# Nanobody side chains at an acidic site on molybdopterin converting factor subunit 1

An acidic surface with small nonpolar patches poses a chemical problem: a binder must cover the hydrocarbon while finding partners for the carboxylates it shields from water. The target here is archaeal molybdopterin converting factor subunit 1, possibly a single domain of it, and the binder is a 126-residue nanobody. All structures are models, and every reported effect on binding comes from computation rather than experiment.

Target sequence: MVTVKFFASFREKIGKSEIKLSTGGETTVENVIEALEKKIPGLKKLIAEGNAVVALNEEVAAEDAVVKEGDEIAIFPPVSGGCRHD

Starting nanobody: QVQLVESGGGSVQAGGSLRLSCAASGNTSSIKAIGWFRQAPGKEREGVAALRLLLSTKYYADSVKGRFTVSLDNAKNTVYLQMNSLKPEDTALYYCAALSISISPERRVFGGYDYWGQGTQVTVSA

The two are predicted to dock like this:
Amino acid sequence: MVTVKFFASFREKIGKSEIKLSTGGETTVENVIEALEKKIPGLKKLIAEGNAVVALNEEVAAEDAVVKEGDEIAIFPPVSGGCRHD
Amino acid sequence: QVQLVESGGGSVQAGGSLRLSCAASGNTSSIKAIGWFRQAPGKEREGVAALRLLLSTKYYADSVKGRFTVSLDNAKNTVYLQMNSLKPEDTALYYCAALSISISPERRVFGGYDYWGQGTQVTVSA
């Protein structure tokens, strides 16, 4: 199972704090979001218009980042972070 | 199918700026990324900049980092390449291209583009 968590405005607009899905093996962040679009119509538009940041296991990830069983994906709006980002 | 039309090419002196446009039409919802490529006479075509559309991830060739910027205007289905601090070495035919097949970590950032524009000429004089 891969866990996808939604934060702040994404959680509010989607109405869920998380969803779990099976990927059937290795996949990508983009493929996970495509699969979620089928369950949450409009998710891709919300992500694009909301300037979403996607983290994979707490590291910011691009569309082609590899996702494995047991991984955690977080979707949140851009924020002014603490000192740990460069 | 997807149609791509480049515009904004021209002649400029070194140090100058140009902005290229790539207008997309047709089945644009299938596009995963837009890339800019260039080919100088006698050289192989090379990737210059790419924009992946889902998360707005941007990639640049080392030779253009800090000088070129790719951006998207969603309302116009148009991707721009802002080219600043131009050098004679940037002289080339510039193409935009679209990637409509699945993004893969095994594929190179500039690989797999399946729709291509006709190109627009950029000439940078010393």
């Amino acid at each position: 199972m891969v866990t996808v968590k939604f934060f702040a405005s994404f959680r509010e607009k989607i109405g869920k704090s998380e969803i779990k899905l099976s990927t059937g093996g290795e996949t990508t962040v983009e493929n996970v979001i495509e699969a979620l679009e089928k369950k949450i119509p409009g998710l891709k538009k919300l992500i694009a218009e909301g300037n979403a940041v996607v983290a994979l296991n707490e590291e910011v990830a691009a569309e082609d980042a590899v996702v494995k069983e047991g991984d955690e994906i977080a979707i949140f709006p851009p924020v002014s972070g603490g000192c740990r980002h460069d | 199918q997807v149609q791509l039309v480049e515009s904004g090419g021209g002649s400029v002196q070194a140090g100058g700026s140009l902005r290229l446009s790539c207008a997309a039409s047709g089945n644009t919802s299938s596009i995963k990324a837009i890339g800019w490529f260039r080919q100088a006479p006698g050289k192989e075509r090379e990737g210059v900049a790419a924009l992946r559309l889902l998360l707005s991830t941007k990639y640049y060739a080392d030779s253009v980092k800090g000088r070129f910027t790719v951006s998207l205007d969603n309302a116009k289905n148009t991707v721009y390449l802002q080219m600043n601090s131009l050098k004679p070495e940037d002289t080339a035919l510039y193409y935009c291209a679209a990637l409509s097949i699945s993004i893969s970590p095994e594929r190179r950032v500039f690989g797999g583009y399946d729709y291509w524009g006709q190109g627009t000429q950029v000439t940078v004089s010393a």

Numbering is sequential along each chain, not by an antibody convention. The target presents Glu30, Glu34, Glu63 and Asp64 beside nonpolar Ile33, Ile47 and Val54. The nanobody approaches with CDR1, CDR2 and CDR3. Each variant is built from and compared with the current lead, the best design so far, and replacements always refer to the binder.

## Glu106→Gly

The Glu106→Gly variant's predicted affinity for the target increases. Neither residue makes steady contact from this CDR3 position, but other contacts shift. Binder Arg52 moves its salt bridge from target Asp64 to Glu30. The backbones of binder Ser56 and Ile103 gain hydrogen bonds to target Glu63 and Asn31, respectively, while Ile103 stops packing on target Glu30 and Asp64. Removing a negative charge near an acidic surface may help, as may a more flexible loop. This variant becomes the current lead.

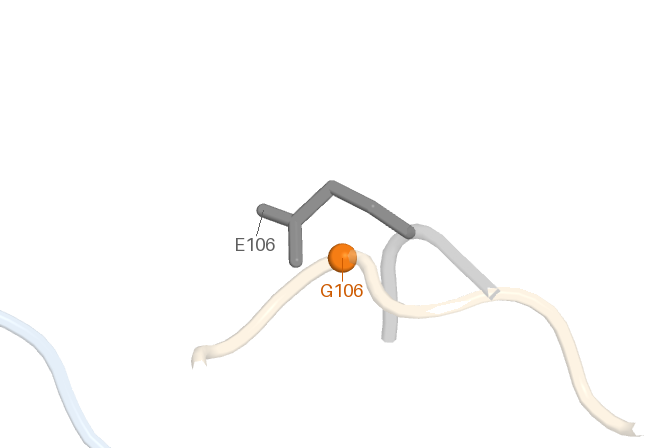
Glu106→Gly, with no target residue near enough to draw; close-ups show old side chains in gray, new ones in orange and target residues in blue. These views use one predicted model apiece and draw its polar contacts as dashes; the description keeps to bonds found in a majority of the models.

## Tyr59→Asp

The Tyr59→Asp variant shows reduced predicted binding. In CDR2, Tyr59 hydrogen-bonds to target Asp64, whereas aspartate makes no lasting contact, probably because it is shorter and shares that residue's charge. Binder Arg52 also swings back to Asp64, and Ser56 loses its bond to target Glu63. Tyr59 stays.

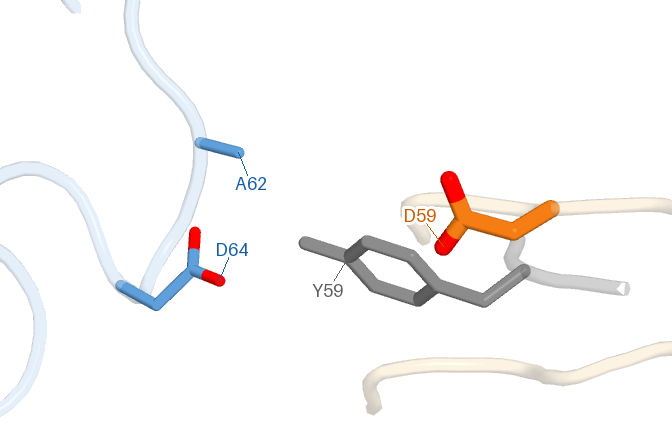
Tyr59→Asp beside target Ala62 and Asp64.

## Arg52→Glu

For Arg52→Glu, predicted binding moves sharply downward. Arg52, in CDR2, pairs with target Glu30 and lies against Glu63; with glutamate, no reliable complex emerges. A carboxylate placed among these acids is probably repelled. The lead is unchanged.

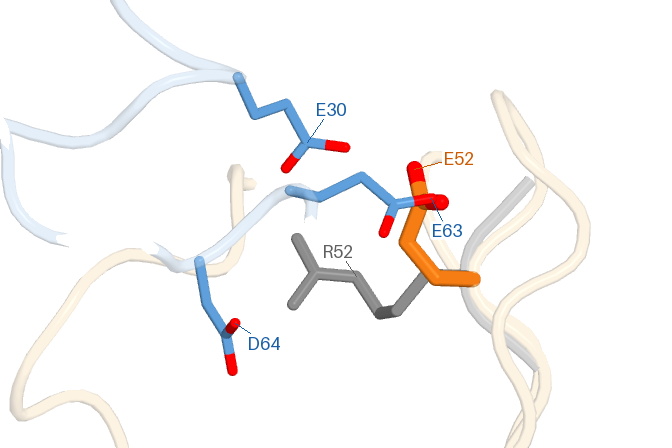
Arg52→Glu, laid onto the earlier pose, with target Glu30, Glu63 and Asp64.

## Arg52→Ser/Leu53→Val/Leu55→Ile

The binder bearing Arg52→Ser/Leu53→Val/Leu55→Ile is predicted to fall far short of the current lead. Its placement is uncertain, so only the old contacts can be read. Serine cannot reproduce the Arg52 salt bridge, Leu53 only grazes the target, and Leu55 rests on target Val54, Ala62 and Glu63, where isoleucine's different branching may fit poorly. Blame cannot be apportioned, and none is kept.

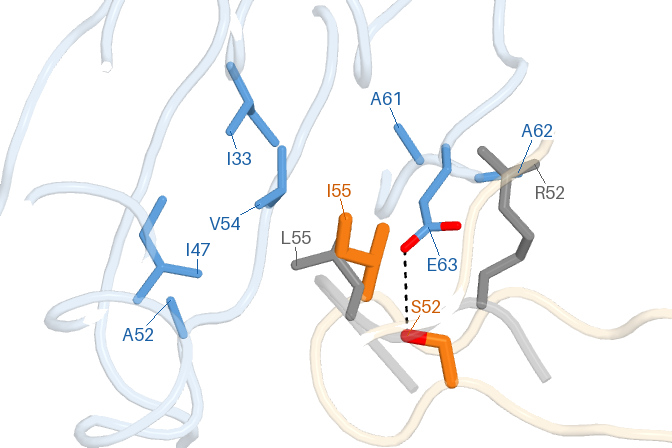
Leu55→Ile and Arg52→Ser, with target residues including Val54, Ala62 and Glu63.

## Leu55→Ser

The Leu55→Ser variant's predicted affinity drops steeply. The model no longer settles on a binding mode. Serine could in principle retain leucine's backbone hydrogen bond to target Glu63, so lost nonpolar packing around target Val54 is the likelier cause. Leu55 stays.

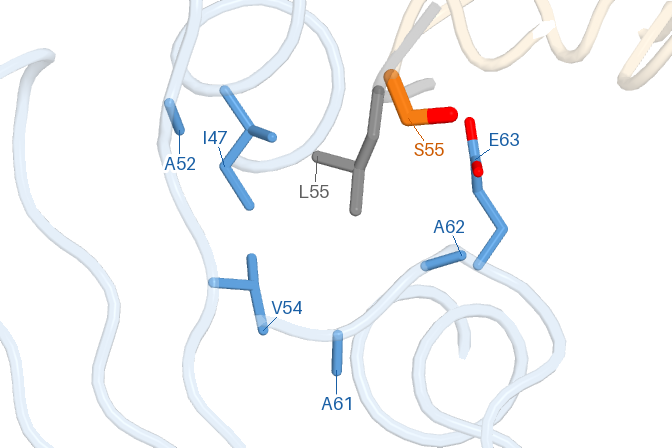
Leu55→Ser, laid onto the earlier pose, near target Ile47, Val54, Ala62 and Glu63.

## Arg52→Asn/Leu54→Pro/Ser102→Thr

The Arg52→Asn/Leu54→Pro/Ser102→Thr variant shows greatly reduced predicted binding. No dependable pose is found. In the lead, binder Leu54 nestles among target Glu30, Ile33, Lys44, Ile47 and Glu63, and proline would both shorten it and constrain CDR2. Asparagine also forfeits the Arg52 salt bridge, while Ser102, in CDR3, merely brushes target Asn31. Any could contribute, and all are discarded.

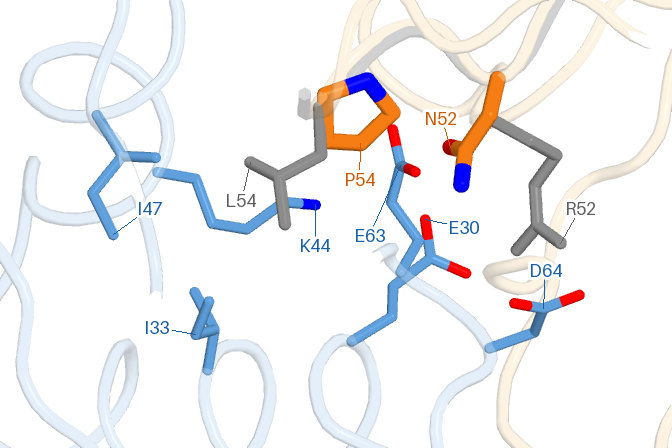
Leu54→Pro and Arg52→Asn, laid onto the earlier pose, near target Glu30, Ile33, Ile47 and Glu63.

## Leu54→Met/Leu55→Asn/Pro105→Ser

With Leu54→Met/Leu55→Asn/Pro105→Ser, the predicted direction is strongly downward. The complex cannot be placed with confidence. Both CDR2 leucines change, and CDR3 loses the proline ring that lies on target Glu26, Thr27, Thr28 and Val66. Polar asparagine at 55 echoes the serine result, but its share is not isolated. The lead stands.

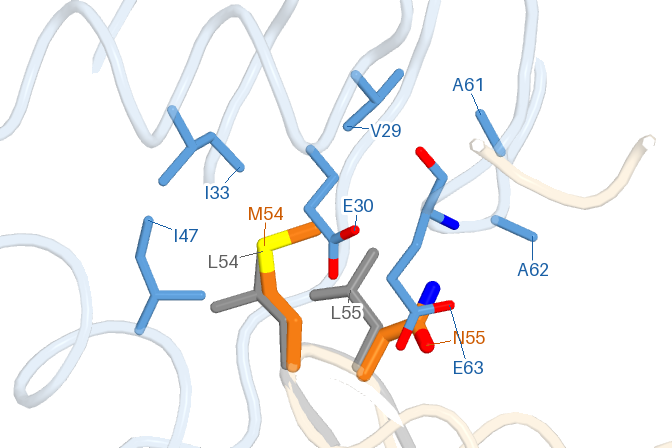
Leu55→Asn and Leu54→Met, laid onto the earlier pose, near target Ile33, Ile47, Ala62 and Glu63.

## Leu53→Lys/Leu54→Phe/Ser56→Ala

The binder bearing Leu53→Lys/Leu54→Phe/Ser56→Ala is expected to underperform the current lead by a wide margin. It too lacks a trustworthy pose. Leu53 contributes little contact and Ser56 bonds through its backbone, so phenylalanine crowding the space by target Ile33 and Ile47 is a plausible, unproven cause. None is retained.

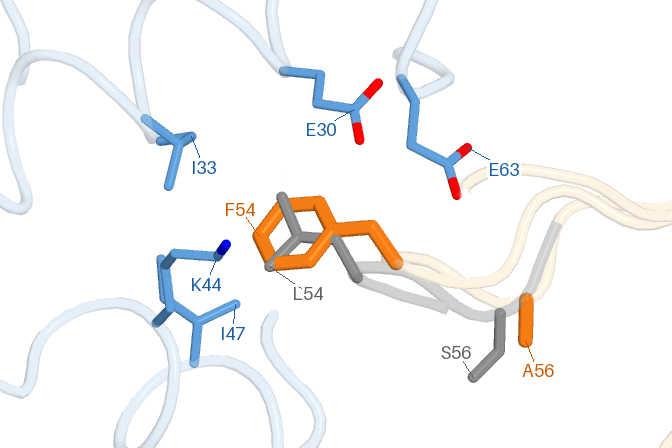
Leu54→Phe and Ser56→Ala, with target Glu30, Ile33, Lys44, Ile47 and Glu63.

## Lys32→Arg/Arg52→Tyr

The Lys32→Arg/Arg52→Tyr variant's computed affinity rises. In CDR1, arginine preserves lysine's salt bridge to target Glu34, adds a hydrogen bond to target Asn31, and no longer shows the close like-charge approach to target Lys44. Tyr52 gives up the Glu30 salt bridge but packs against target Glu63 and Asp64. Binder Ile103 regains its packing and adds a backbone bond to target Thr28. Position 52 may therefore need reach and surface more than positive charge, although neither replacement is tested alone. Both enter the current lead.

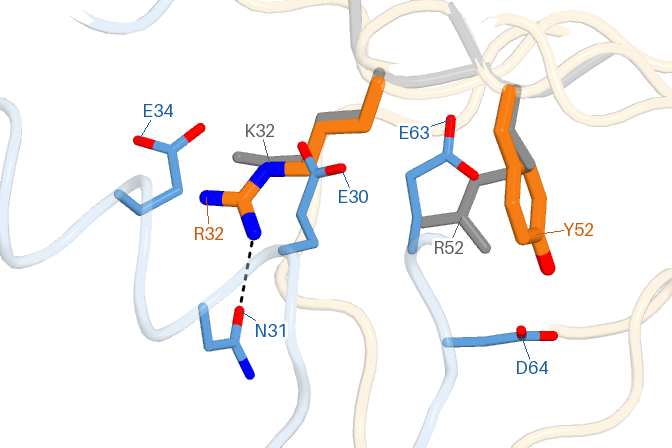
Lys32→Arg and Arg52→Tyr with target Glu30, Asn31, Glu34, Glu63 and Asp64.

## Thr57→Lys

The Thr57→Lys variant shows weaker modelled binding. Both CDR2 residues touch target Ala62, but only threonine hydrogen-bonds to target Glu63. Binder Arg32 also loses its bond to target Asn31, and Tyr52 its packing on Asp64. A short, well-placed hydroxyl apparently serves better here than a flexible cation. Thr57 stays.

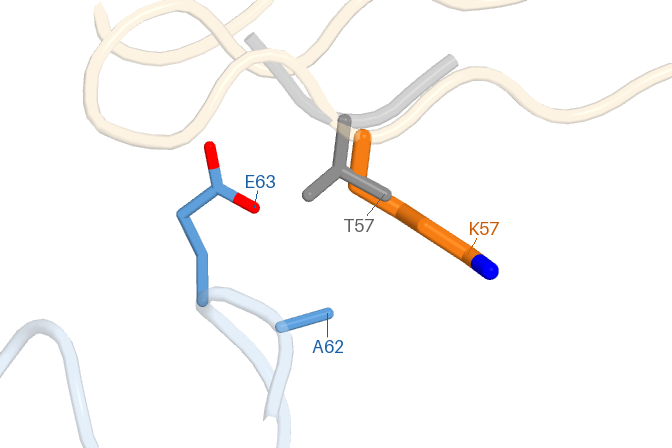
Thr57→Lys beside target Ala62 and Glu63.

## Ser102→Asn

For Ser102→Asn, predicted binding heads far downward. No reliable pose remains, which serine's faint contact with target Asn31 does not explain. An effect on CDR3 shape is possible. Ser102 is kept.

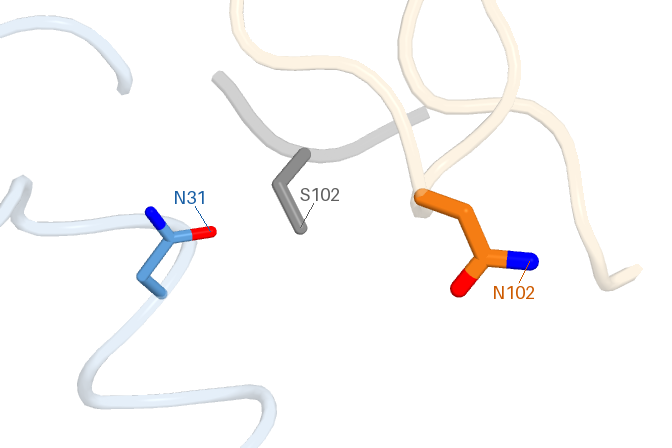
Ser102→Asn, laid onto the earlier pose, beside target Asn31.

## Ser56→Arg/Ile103→Arg

The binder bearing Ser56→Arg/Ile103→Arg is predicted to underperform the current lead. Arg56 keeps the backbone bond to target Glu63 and adds hydrogen bonds to target Asn51 and the backbones of target Ala48 and Ala52. Arg103 forms a salt bridge with target Asp64 but loses isoleucine's packing on Glu30 and Asp64 and its backbone bond to Thr28. Binder Tyr52 also loses its packing on Asp64. The added polar contacts seem not to repay these losses, and the pair is set aside.

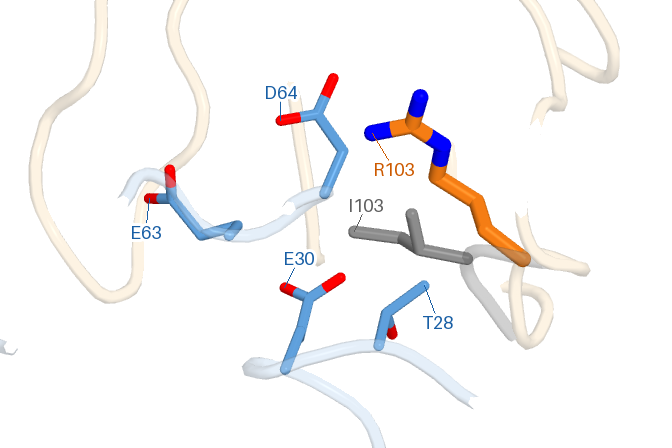
Ile103→Arg with target Thr28, Glu30, Glu63 and Asp64.

## Ser56→Arg/Ser100→Thr/Arg108→Pro

The Ser56→Arg/Ser100→Thr/Arg108→Pro variant's predicted affinity increases. The contacts do not show why: Arg56 simply retains the backbone bond to target Glu63, CDR3 positions 100 and 108 have no steady contact before or after, and binder Arg32 loses its bond to target Asn31. Proline might stiffen the loop usefully, but no replacement can be credited individually. All three join the current lead.

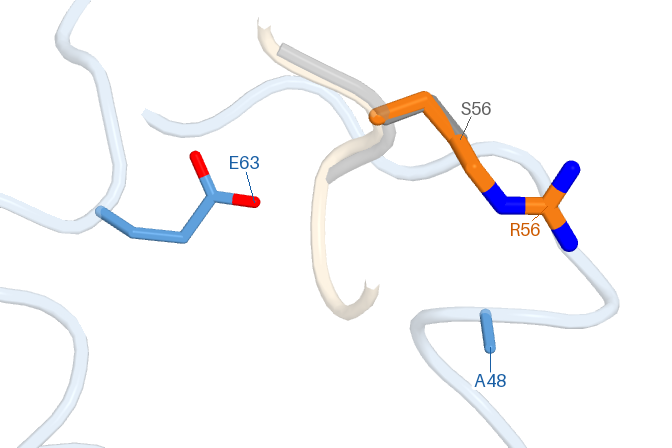
Ser56→Arg beside target Ala48 and Glu63.

## Ser102→Pro/Ile103→Arg/Tyr113→Met

The Ser102→Pro/Ile103→Arg/Tyr113→Met variant shows much weaker predicted binding. Arg103 keeps only the backbone bond to target Asn31, again sacrificing isoleucine's packing and the Thr28 bond, now without a salt bridge. Binder Tyr52 again loses its packing on target Asp64. Pro102, like serine, skims Asn31, and position 113 makes no steady contact. The repeated losses implicate Arg103, though proline may also distort the loop. The lead is retained.

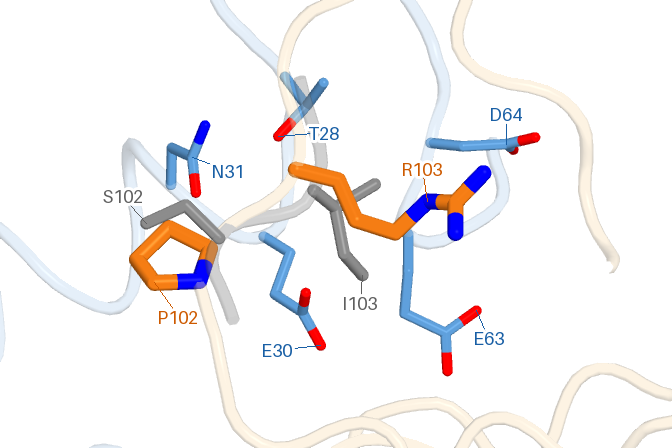
Ile103→Arg and Ser102→Pro with target Thr28, Glu30, Asn31, Glu63 and Asp64.

## Tyr52→Thr/Tyr59→Ala/Ile103→Ala

With Tyr52→Thr/Tyr59→Ala/Ile103→Ala, the computed direction is steeply downward. No convincing complex forms. In the lead, both tyrosines hydrogen-bond to target Asp64 and Ile103 packs against it, so shortening all three probably leaves that residue without partners. None is adopted.

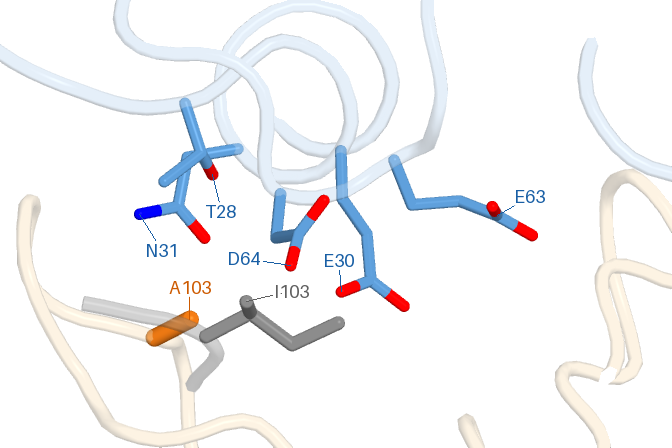
Ile103→Ala with target Thr28, Glu30, Asn31, Glu63 and Asp64.

## Ser29→Asp

The binder bearing Ser29→Asp is predicted to perform much like the current lead. Neither residue at this CDR1 position engages the target steadily, which may be why the added charge is tolerated. Ser29 remains.

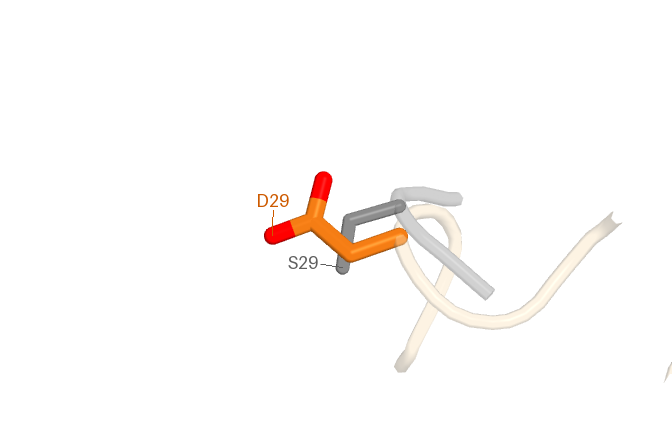
Ser29→Asp, with no target residue near enough to draw.

## The resulting design and what the target favors

The best design carries Lys32→Arg/Arg52→Tyr/Ser56→Arg/Ser100→Thr/Glu106→Gly/Arg108→Pro. It is predicted to bind far better than the starting nanobody, with a confidently modelled interface.

Final nanobody: QVQLVESGGGSVQAGGSLRLSCAASGNTSSIRAIGWFRQAPGKEREGVAALYLLLRTKYYADSVKGRFTVSLDNAKNTVYLQMNSLKPEDTALYYCAALTISISPGRPVFGGYDYWGQGTQVTVSA

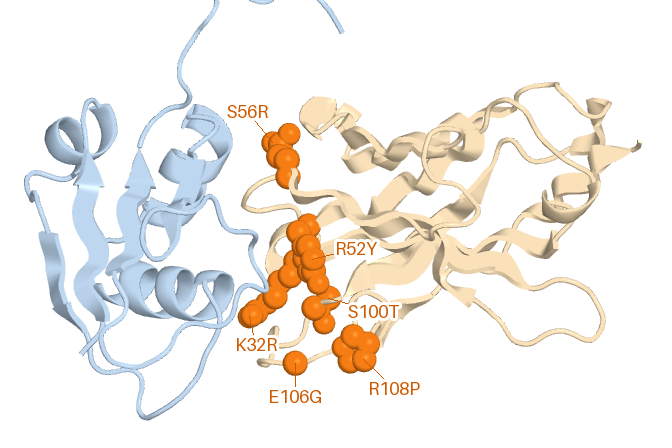
The final complex, with the target pale blue, the binder pale orange and side chains that differ from the start as orange spheres.

The predictions favor an interface built on CDR2. Binder Leu54 covers target Ile33 and Ile47, Leu55 covers target Val54, and the backbone at binder positions 54 to 56 hydrogen-bonds to target Glu63. Neutral hydroxyl-bearing side chains meet the acids: Thr57 bonds to Glu63, and Tyr52 and Tyr59 to Asp64. In CDR3, nonpolar Ile103 packs on target Glu30 and Asp64 while its backbone bonds to Thr28 and Asn31, and Pro105 lies on target Glu26 to Thr28 and Val66. Ser102 is best preserved despite its slight contact.

The predictions disfavor acidic residues at binder positions 52 and 59, serine at 55 and asparagine at 102. Variants with short side chains at 52, or with Leu54 or Ile103 replaced, also fare poorly, although these always carry other changes. Positive charge is no general remedy for this acidic site: the models favor close packing and well-placed hydrogen bonds over lysine at 57 or arginine at 103.